# Side-chain swaps in an antibody Fv against YbeY

The target is endoribonuclease YbeY from Actinomycetota: MEILISDRQNNLKIDALSLKELAEFTLVFEEVDNLAELSMVFVDEEEIERLNSQYRGAEEPTDVLSFPLFDKVPQEKTEHLLMLGDVVICPSVARRNALEMRRSLEKELNMLLVHGILHLLGYDHIEPKDEILMKMRQKEILKKFAQSRSDNK

The starting Fv, with heavy (H:) and light (L:) chains each numbered sequentially, is: VH: EVQLVESGGGLVQPGGSLRLSCAASGFTISSYNMHWVRQAPGQGLEWVAYINSNVGDTSYADSVKGRFTISADTSKNTAYLQMNSLRAEDTAVYYCARLDVYDSGGRIRLALAYWGQGTLVTVSS VL: DIQMTQSPSSLSASVGDRVTITCRASQSVNSQLAWYQQKPGKAPKLLIYSASRLQSGVPSRFSGSRSGTDFTLTISSLQPEDFATYYCQQIPIFTFLATFGQGTKVEIK

In silico complex, binder last:
């Protein structure tokens, strides 16, 4: 299992090791093959606005975008790494949102990363039932991850 | 109904200029990346340029940089390709295409889903 | 810069044959992949996006898959209307430079 990290912004320090551990935990929790690969990309606000404008029209800036290579988790097993896609996060927008919601930046980035990974795996929130399922799964993963870290102390 | 209609092709001498038009209907071009893709006789597809007219973002293939300019007039719902300093190797059918974005709440998938029928540019003495 | 190596450049097949076309990308991250069909004198037609998702109206005999950096287009049982040229395309998500493979011509045997 390979988590690729690209930090293309200088506004905030990113705890890449912690986020890599969360991504690996998320993939294991979702029973994804250990030969899976994904990319995390951190961008500044200008770049995520540019991407959002080019891919989602003139939509408002967002804090996370996901670019899957598959509609759903591939079920076939292979001898080769299977690239799931890219999760693109803007830490500056995440910090602003975290302050508004009275959460730490670390908690906000964890939420965005799990959200982005679930999108790569085929979850969406277009319909209300799908939104509820995705939110429940996201909450469960974050809770279990936090418990896992406490158990190791 | 989404439609793209190219026009402005023709015969031109080396060193000459042409302006191609891509008239769009059934959608607003400022909401999409519009692309030009060309195909020389008997050859494969070659990407040429794109424009996002909402923010003015453009890019070009190395083979046409400095000679071709992509633009759009949103009031006419039309994209343009201004071709200058034309060469024999620019001879091709030129297609315009719309980059479609399949978005499921931030889950982004991309493809050139709609194409015009093309306009022929012949660069010959 | 993404470079696509598409193989074979041409093939001969009979109606009913299983046909497989392969596209290899020079980079495996920060891009998405689509497949197109083109008949002589016609514009390309989107078949598959996101490596494996069929475009609306495309027959189920078409499928796309991936193994490592290799993407495949499969036609499970070739039909007379499937004799055409097929192109793969990668779209880098940060640069938007859409790069095509050189194409595969599928001809009647």
């Amino acid at each position: 299992m390979e988590i690729l990290i690209s930090d293309r912004q200088n506004n905030l320090k990113i705890d890449a090791l912690s986020l890599k551990e969360l991504a690996e935990f998320t993939l294991v929790f979702e029973e994804v093959d250990n030969l899976a690969e994904l990319s995390m990309v951190f961008v500044d606000e200008e770049e995520i606005e540019r991407l959002n404008s080019q891919y989602r029209g003139a939509e408002e800036p967002t804090d996370v975008l996901s670019f899957p290579l598959f509609d759903k988790v591939p079920q076939e097993k292979t001898e080769h790494l299977l690239m799931l896609g890219d999760v693109v996060i803007c830490p500056s927008v995440a910090r602003r949102n975290a302050l508004e919601m009275r959460r730490s930046l670390e908690k906000e980035l964890n939420m965005l990363l799990v959200h982005g990974i679930l999108h790569l795996l085929g979850y969406d929130h277009i319909e209300p039932k799908d939104e509820i399922l995705m939110k429940m799964r996201q909450k469960e993963i974050l809770k279990k991850f936090a418990q896992s870290r406490s158990d190791n102390k | 109904e989404v439609q793209l209609v190219e026009s402005g092709g023709g015969l031109v001498q080396p060193g000459g200029s042409l302006r191609l038009s891509c008239a769009a209907s059934g959608f607003t071009i400022s909401s999409y990346n519009m692309h030009w893709v060309r195909q020389a006789p008997g050859q494969g597809l070659e990407w040429v340029a794109y424009i996002n007219s909402n923010v003015g973002d453009t890019s070009y293939a190395d083979s046409v940089k400095g000679r071709f300019t992509i633009s759009a007039d949103t009031s006419k719902n039309t994209a343009y390709l201004q071709m200058n300093s034309l060469r024999a190797e620019d001879t091709a059918v030129y297609y315009c295409a719309r980059l479609d974005v399949y978005d499921s709440g931030g889950r982004i998938r991309l493809a050139l889903a709609y194409w015009g029928q093309g306009t022929l540019v012949t660069v010959s003495s | 810069d993404i470079q696509m190596t598409q193989s074979p450049s041409s093939l001969s097949a009979s109606v009913g044959d299983r046909v497989t076309i392969t596209c290899r990308a020079s980079q495996s991250v920060n891009s998405q992949l689509a497949w197109y069909q083109q008949k002589p004198g016609k514009a390309p037609k989107l078949l598959i996006y996101s490596a494996s998702r069929l475009q609306s109206g495309v027959p189920s005999r078409f499928s796309g898959s991936r193994s490592g950096t290799d993407f495949t287009l499969t036609i499970s049982s070739l039909q007379p209307e499937d004799f055409a040229t097929y192109y793969c395309q990668q779209i880098p998500i940060f640069t938007f430079l859409a790069t095509f493979g050189q194409g595969t011509k599928v001809e009647i045997k």

None of these binders has been made or assayed, so every structure and outcome is a prediction.

## H:Ser31Glu, H:Ser104Leu and L:Phe96Leu

Glutamate in place of H:Ser31, with leucine in place of both H:Ser104 and L:Phe96, gives a far poorer predicted binder than the start, our initial reference. The serines contribute little contact, whereas L:Phe96 lies against the target's helical Arg50, Leu51, Gln54 and Tyr55. Losing that ring is a plausible cause, but the new design cannot be placed reliably on the target.

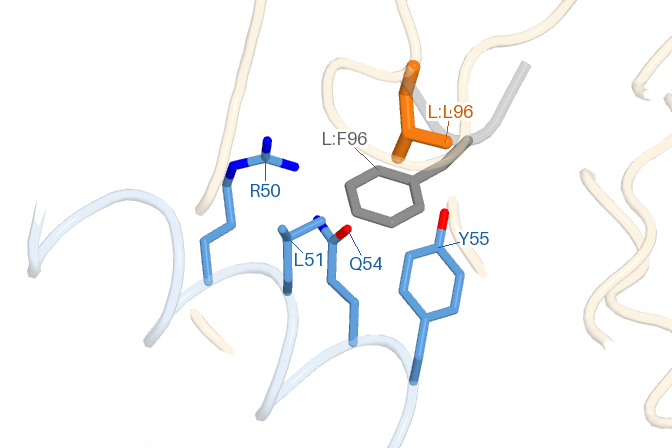
Leucine in place of L:Phe96 near target Arg50, Leu51, Gln54 and Tyr55, with the old side chain gray, the new orange and the target blue. The close-ups each come from a single predicted structure, whose polar contacts are dashed; the description keeps to bonds found in a majority of the models.

## H:Ser104Arg and H:Gly105Asn

With arginine in place of H:Ser104 and asparagine in place of H:Gly105, the Fv is a much poorer predicted binder. In the reference, the backbone of this CDR-H3 glycine hydrogen-bonds to target His119 and His125. So close an approach may leave no room for a side chain, though there is no dependable new pose to check.

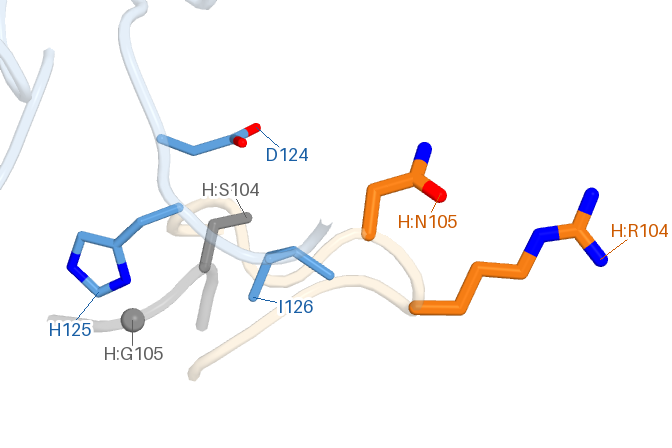
Arginine at H:104 and asparagine at H:105, overlaid on the reference pose beside target Asp124, His125 and Ile126.

## H:Val55His, H:Ser104Glu and L:Phe94Tyr

Histidine in place of H:Val55, glutamate in place of H:Ser104 and tyrosine in place of L:Phe94 make a far poorer predicted binder. The heavy-chain positions only graze the target, but L:Phe94 sits in a largely nonpolar pocket that includes target Val41, Val43, Leu51 and Val88. Burying a hydroxyl there could be costly; with no convincing pose, that remains a guess.

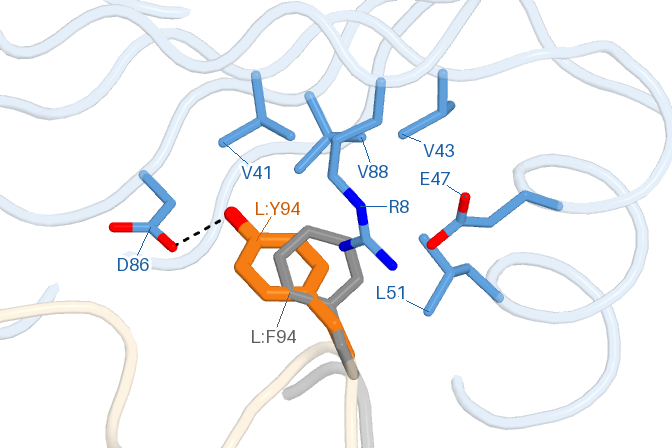
Tyrosine in place of L:Phe94 among target Arg8, Val41, Val43, Leu51 and Val88.

## H:Asn54Lys and L:Val29Met

Putting lysine in place of H:Asn54 and methionine in place of L:Val29 yields a better predicted binder. The asparagine only brushes the target, while the lysine hydrogen-bonds to its Gly57 backbone. Methionine keeps valine's contact with target Met83 and, being longer and flexible, reaches Leu4 and Ser39 on the target's strands. Either swap could be responsible, and both enter the reference.

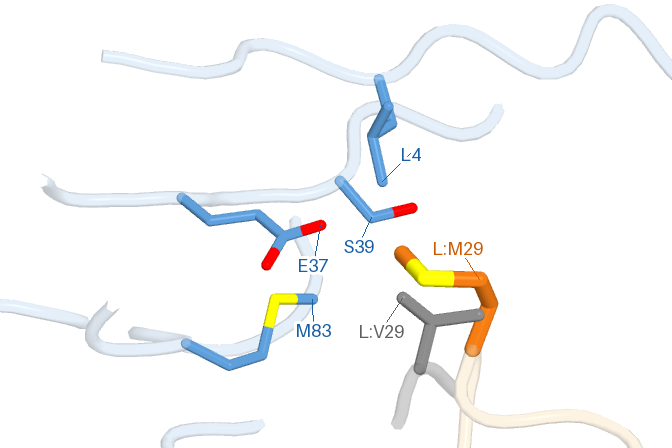
Methionine in place of L:Val29 beside target Leu4, Glu37, Ser39 and Met83.

## H:Asn33Arg, L:Ala51Ile and L:Phe94Val

The design with arginine in place of H:Asn33, isoleucine in place of L:Ala51 and valine in place of L:Phe94 is a far poorer predicted binder. The swaps disturb, respectively, a hydrogen-bond partner of target Gln54, a small residue against target Leu69, and the ring in the pocket. Valine probably underfills that pocket, but no trustworthy complex emerges to show it.

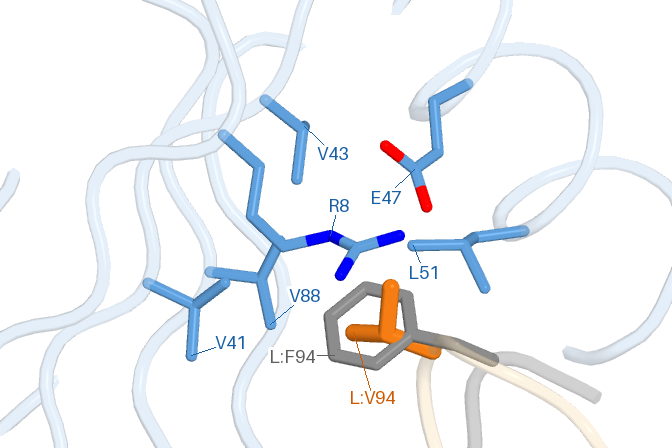
Valine in place of L:Phe94 among target Arg8, Val41, Val43, Leu51 and Val88.

## H:Val101Ile and L:Ser52Thr

Isoleucine in place of H:Val101 and threonine in place of L:Ser52 produce a much poorer predicted binder. Isoleucine still meets target Tyr55, and threonine keeps the hydrogen bond to the target's Leu69 backbone while adding contact with its Phe70. L:Met29 loses touch with target Ser39, but these modest changes do not explain so large a drop.

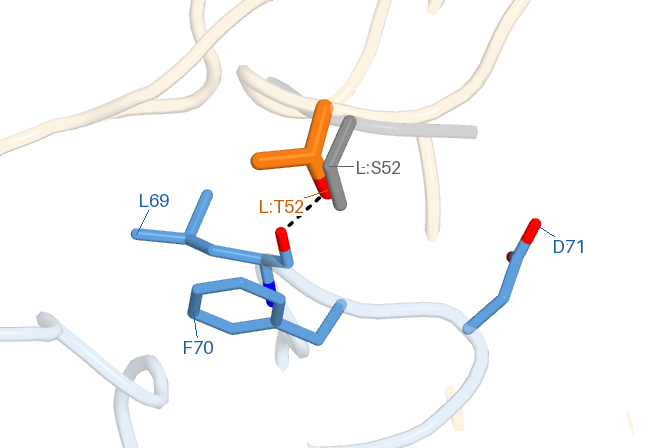
Threonine in place of L:Ser52 beside target Leu69, Phe70 and Asp71.

## H:Arg109Ile, H:Ala113Pro and L:Asn30His

With isoleucine in place of H:Arg109, proline in place of H:Ala113 and histidine in place of L:Asn30, we get a better predicted binder. Isoleucine gives up arginine's hydrogen bond to the target's Phe70 backbone and rests against its Pro68 and Asp71, while H:Arg107 gains a salt bridge to that aspartate.

Histidine loses asparagine's bond to target Ser39, but keeps those to target Asp86 and now packs against it too. Proline has no lasting target contact, though it might stiffen the base of CDR-H3. The contributions cannot be separated, and all three swaps join the reference.

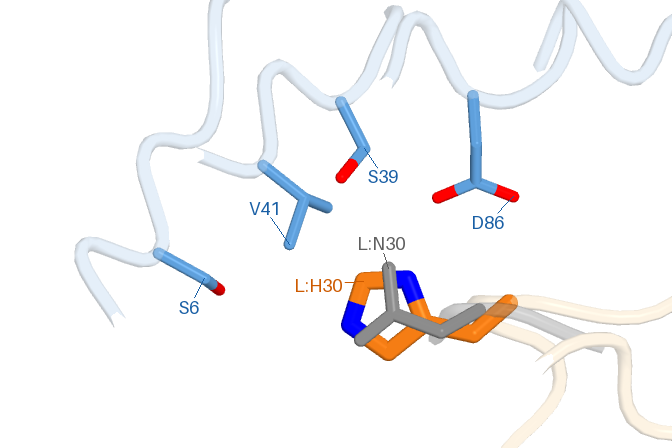
Histidine in place of L:Asn30 near target Ser6, Ser39, Val41 and Asp86.

## H:Val101Tyr and H:Ile109Phe

Tyrosine in place of H:Val101 and phenylalanine in place of H:Ile109 leave the Fv a poorer predicted binder. Tyrosine stays on target Tyr55, and phenylalanine keeps target Pro68 but not Asp71. Elsewhere, H:Asn52 and H:Gly105 lose their hydrogen bonds to target Gln54 and His119, respectively, suggesting that the larger rings nudge the loops out of position.

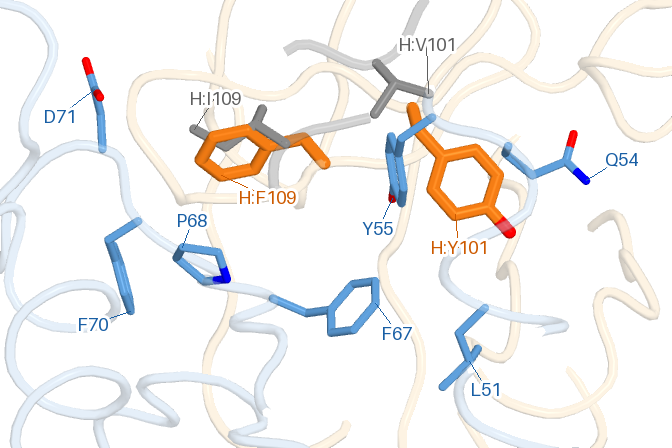
Tyrosine at H:101 and phenylalanine at H:109, with target Tyr55, Phe67, Pro68 and Asp71.

## H:Asp103Lys and H:Leu110Val

Lysine in place of H:Asp103, together with valine in place of H:Leu110, makes a far poorer predicted binder. The aspartate's salt bridge to target Arg56 disappears, and lysine turns to target Gly57 and Glu59. Valine, like leucine, contacts target Tyr55. The new salt bridge to Glu59 may be a poor substitute, although the shorter valine could also matter.

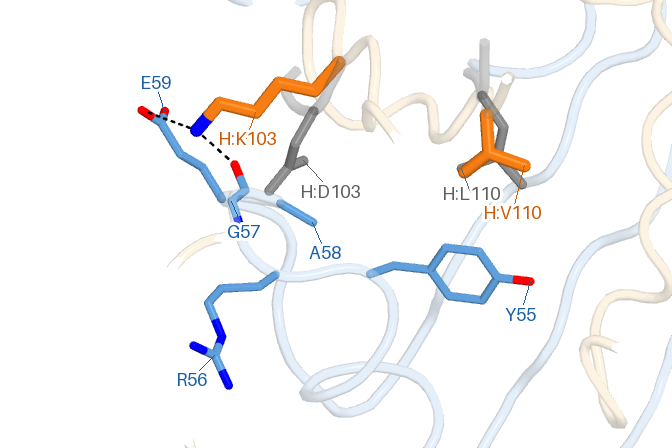
Lysine at H:103 and valine at H:110 beside the target stretch from Tyr55 to Glu59.

## H:Asn33Tyr, L:Arg53Ser and L:Ile93Glu

A design carrying tyrosine in place of H:Asn33, serine in place of L:Arg53 and glutamate in place of L:Ile93 is a much poorer predicted binder. Its placement is uncertain, so we must reason from the reference, where H:Asn33 only skims target Gln54. Serine cannot reproduce arginine's salt bridge to target Asp71, and glutamate would bring negative charge where isoleucine lies against target Phe67 and Asp86.

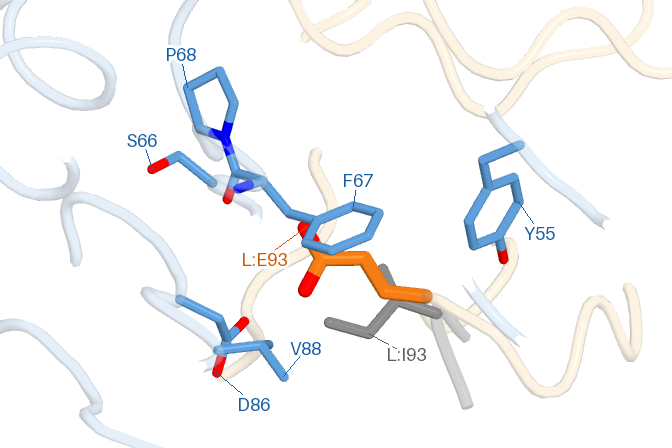
Glutamate in place of L:Ile93, overlaid on the reference pose near target Tyr55, Phe67 and Asp86.

## L:Ser31Tyr and L:Ile91Tyr

Tyrosine in place of both L:Ser31 and L:Ile91 gives a better predicted binder. Neither old residue engages the target much, whereas L:Tyr31 leans on its Leu69 and L:Tyr91 on its Tyr55. The rings appear to fill unused space, outweighing a lost salt bridge between H:Asp57 and target Arg50. This design becomes the reference.

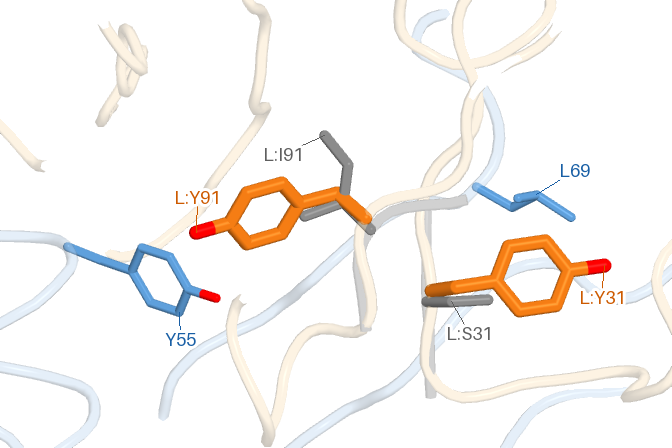
Tyrosines at L:31 and L:91 with target Leu69 and Tyr55.

## L:Ser28Gly and L:Phe96Tyr

With glycine in place of L:Ser28 and tyrosine in place of L:Phe96, the Fv is a comparable predicted binder, and the reference stays. Glycine, like serine, hardly reaches target Met83. Tyrosine covers the same helical patch as phenylalanine, which suggests that either ring serves here. Nearby hydrogen bonds rearrange without evident net benefit.

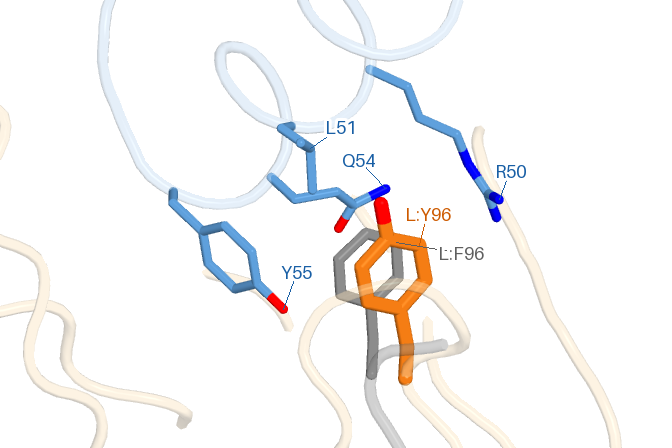
Tyrosine in place of L:Phe96 against target Arg50, Leu51, Gln54 and Tyr55.

## L:His30Asp and L:Ile93Leu

Aspartate in place of L:His30 and leucine in place of L:Ile93 result in a far poorer predicted binder. Both old residues contact target Asp86, but now the Fv shifts: aspartate pairs with target Arg95, and leucine lies against that arginine and target Leu99. Repulsion from Asp86 could drive the move, as could leucine's different branching.

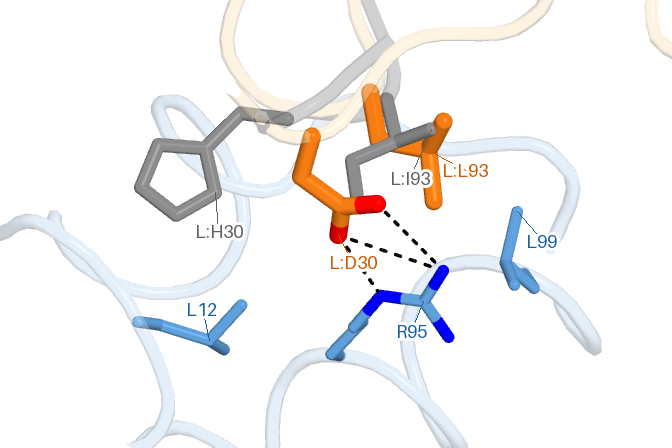
Aspartate at L:30 and leucine at L:93 near target Leu12, Arg95 and Leu99, with the reference overlaid on the new pose.

## H:Asn33Arg, H:Asn52Phe and H:Leu110Tyr

Arginine in place of H:Asn33, phenylalanine in place of H:Asn52 and tyrosine in place of H:Leu110 add up to a much poorer predicted binder. In the reference, both asparagines hydrogen-bond to target Gln54 and the leucine touches target Tyr55. Larger side chains may crowd this helix and break those bonds, though the new pose is too uncertain to say.

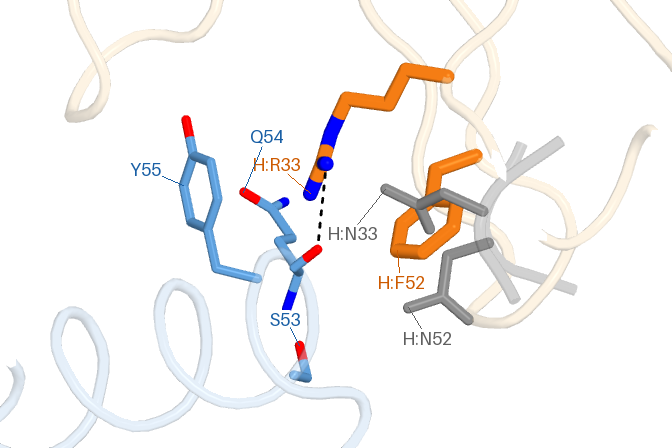
Arginine at H:33 and phenylalanine at H:52 beside target Ser53, Gln54 and Tyr55.

## H:Ile108Leu and L:Arg53Lys

Leucine in place of H:Ile108 and lysine in place of L:Arg53 give a far poorer predicted binder. Lysine preserves the salt bridge to target Asp71. Isoleucine nestles among target Tyr55, Arg56, Leu65 and Phe67, its backbone bonded to that of target Ser66; leucine loses that bond and touches only target Phe67 and Pro68. H:Asp103 also parts from target Arg56, so isoleucine's shape probably helps seat the whole loop.

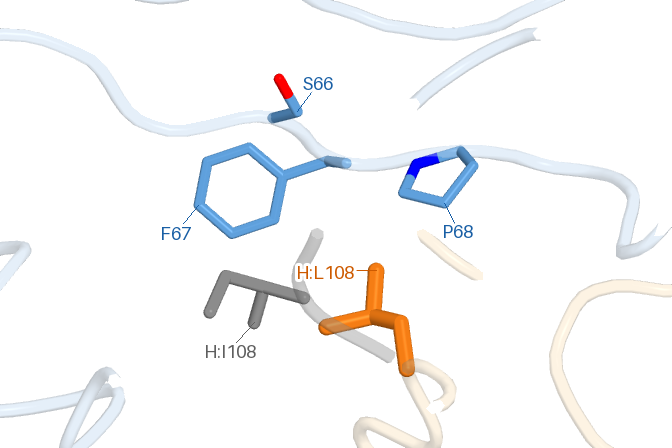
Leucine in place of H:Ile108 near target Ser66, Phe67 and Pro68, with the reference overlaid on the new pose.

## The final design and what YbeY wants

The best design, a far better predicted binder than the start, is: VH: EVQLVESGGGLVQPGGSLRLSCAASGFTISSYNMHWVRQAPGQGLEWVAYINSKVGDTSYADSVKGRFTISADTSKNTAYLQMNSLRAEDTAVYYCARLDVYDSGGRIILALPYWGQGTLVTVSS VL: DIQMTQSPSSLSASVGDRVTITCRASQSMHYQLAWYQQKPGKAPKLLIYSASRLQSGVPSRFSGSRSGTDFTLTISSLQPEDFATYYCQQYPIFTFLATFGQGTKVEIK

It carries H:Lys54, H:Ile109, H:Pro113, L:Met29, L:His30, L:Tyr31 and L:Tyr91.

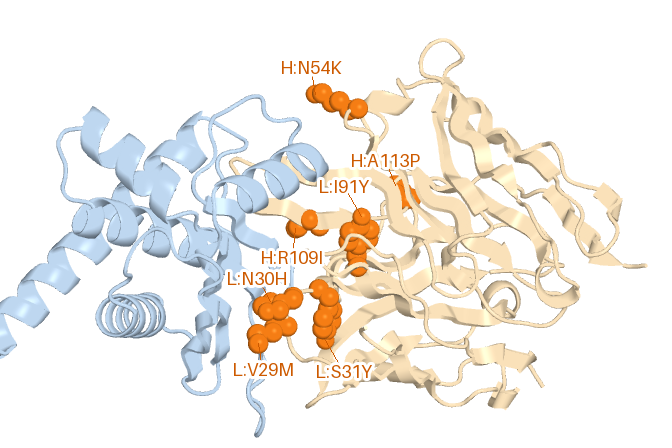
The final complex, with the target pale blue, the binder pale orange and the side chains that differ from the start as orange spheres.

The predictions favor a nonpolar core built from both CDR3 loops. That means isoleucine at H:108 and L:93 against target Phe67, phenylalanine at L:94 in the pocket by target Val41 and Val88, and phenylalanine or tyrosine at L:96 on the helix. H:Val101, H:Leu110 and L:Tyr91 surround target Tyr55, while H:Gly105 and H:Gly106 bring their backbones up to target His119 and Ser66.

Around this core they favor matched polar partners: H:Asn33 and H:Asn52 for target Gln54, H:Asp103 for target Arg56, H:Arg107 and L:Arg53 for target Asp71, and L:His30 for target Asp86. Gains tend to accompany larger side chains at lightly engaged positions, such as L:Met29 and L:Tyr31.

Because the swaps come in groups, blame for any one is an inference. Still, the predictions argue against acids near target Asp86, a positive charge at H:103, a side chain at H:105, bulk at H:33, H:52 or H:101, and even conservative changes to H:Ile108 or L:Phe94.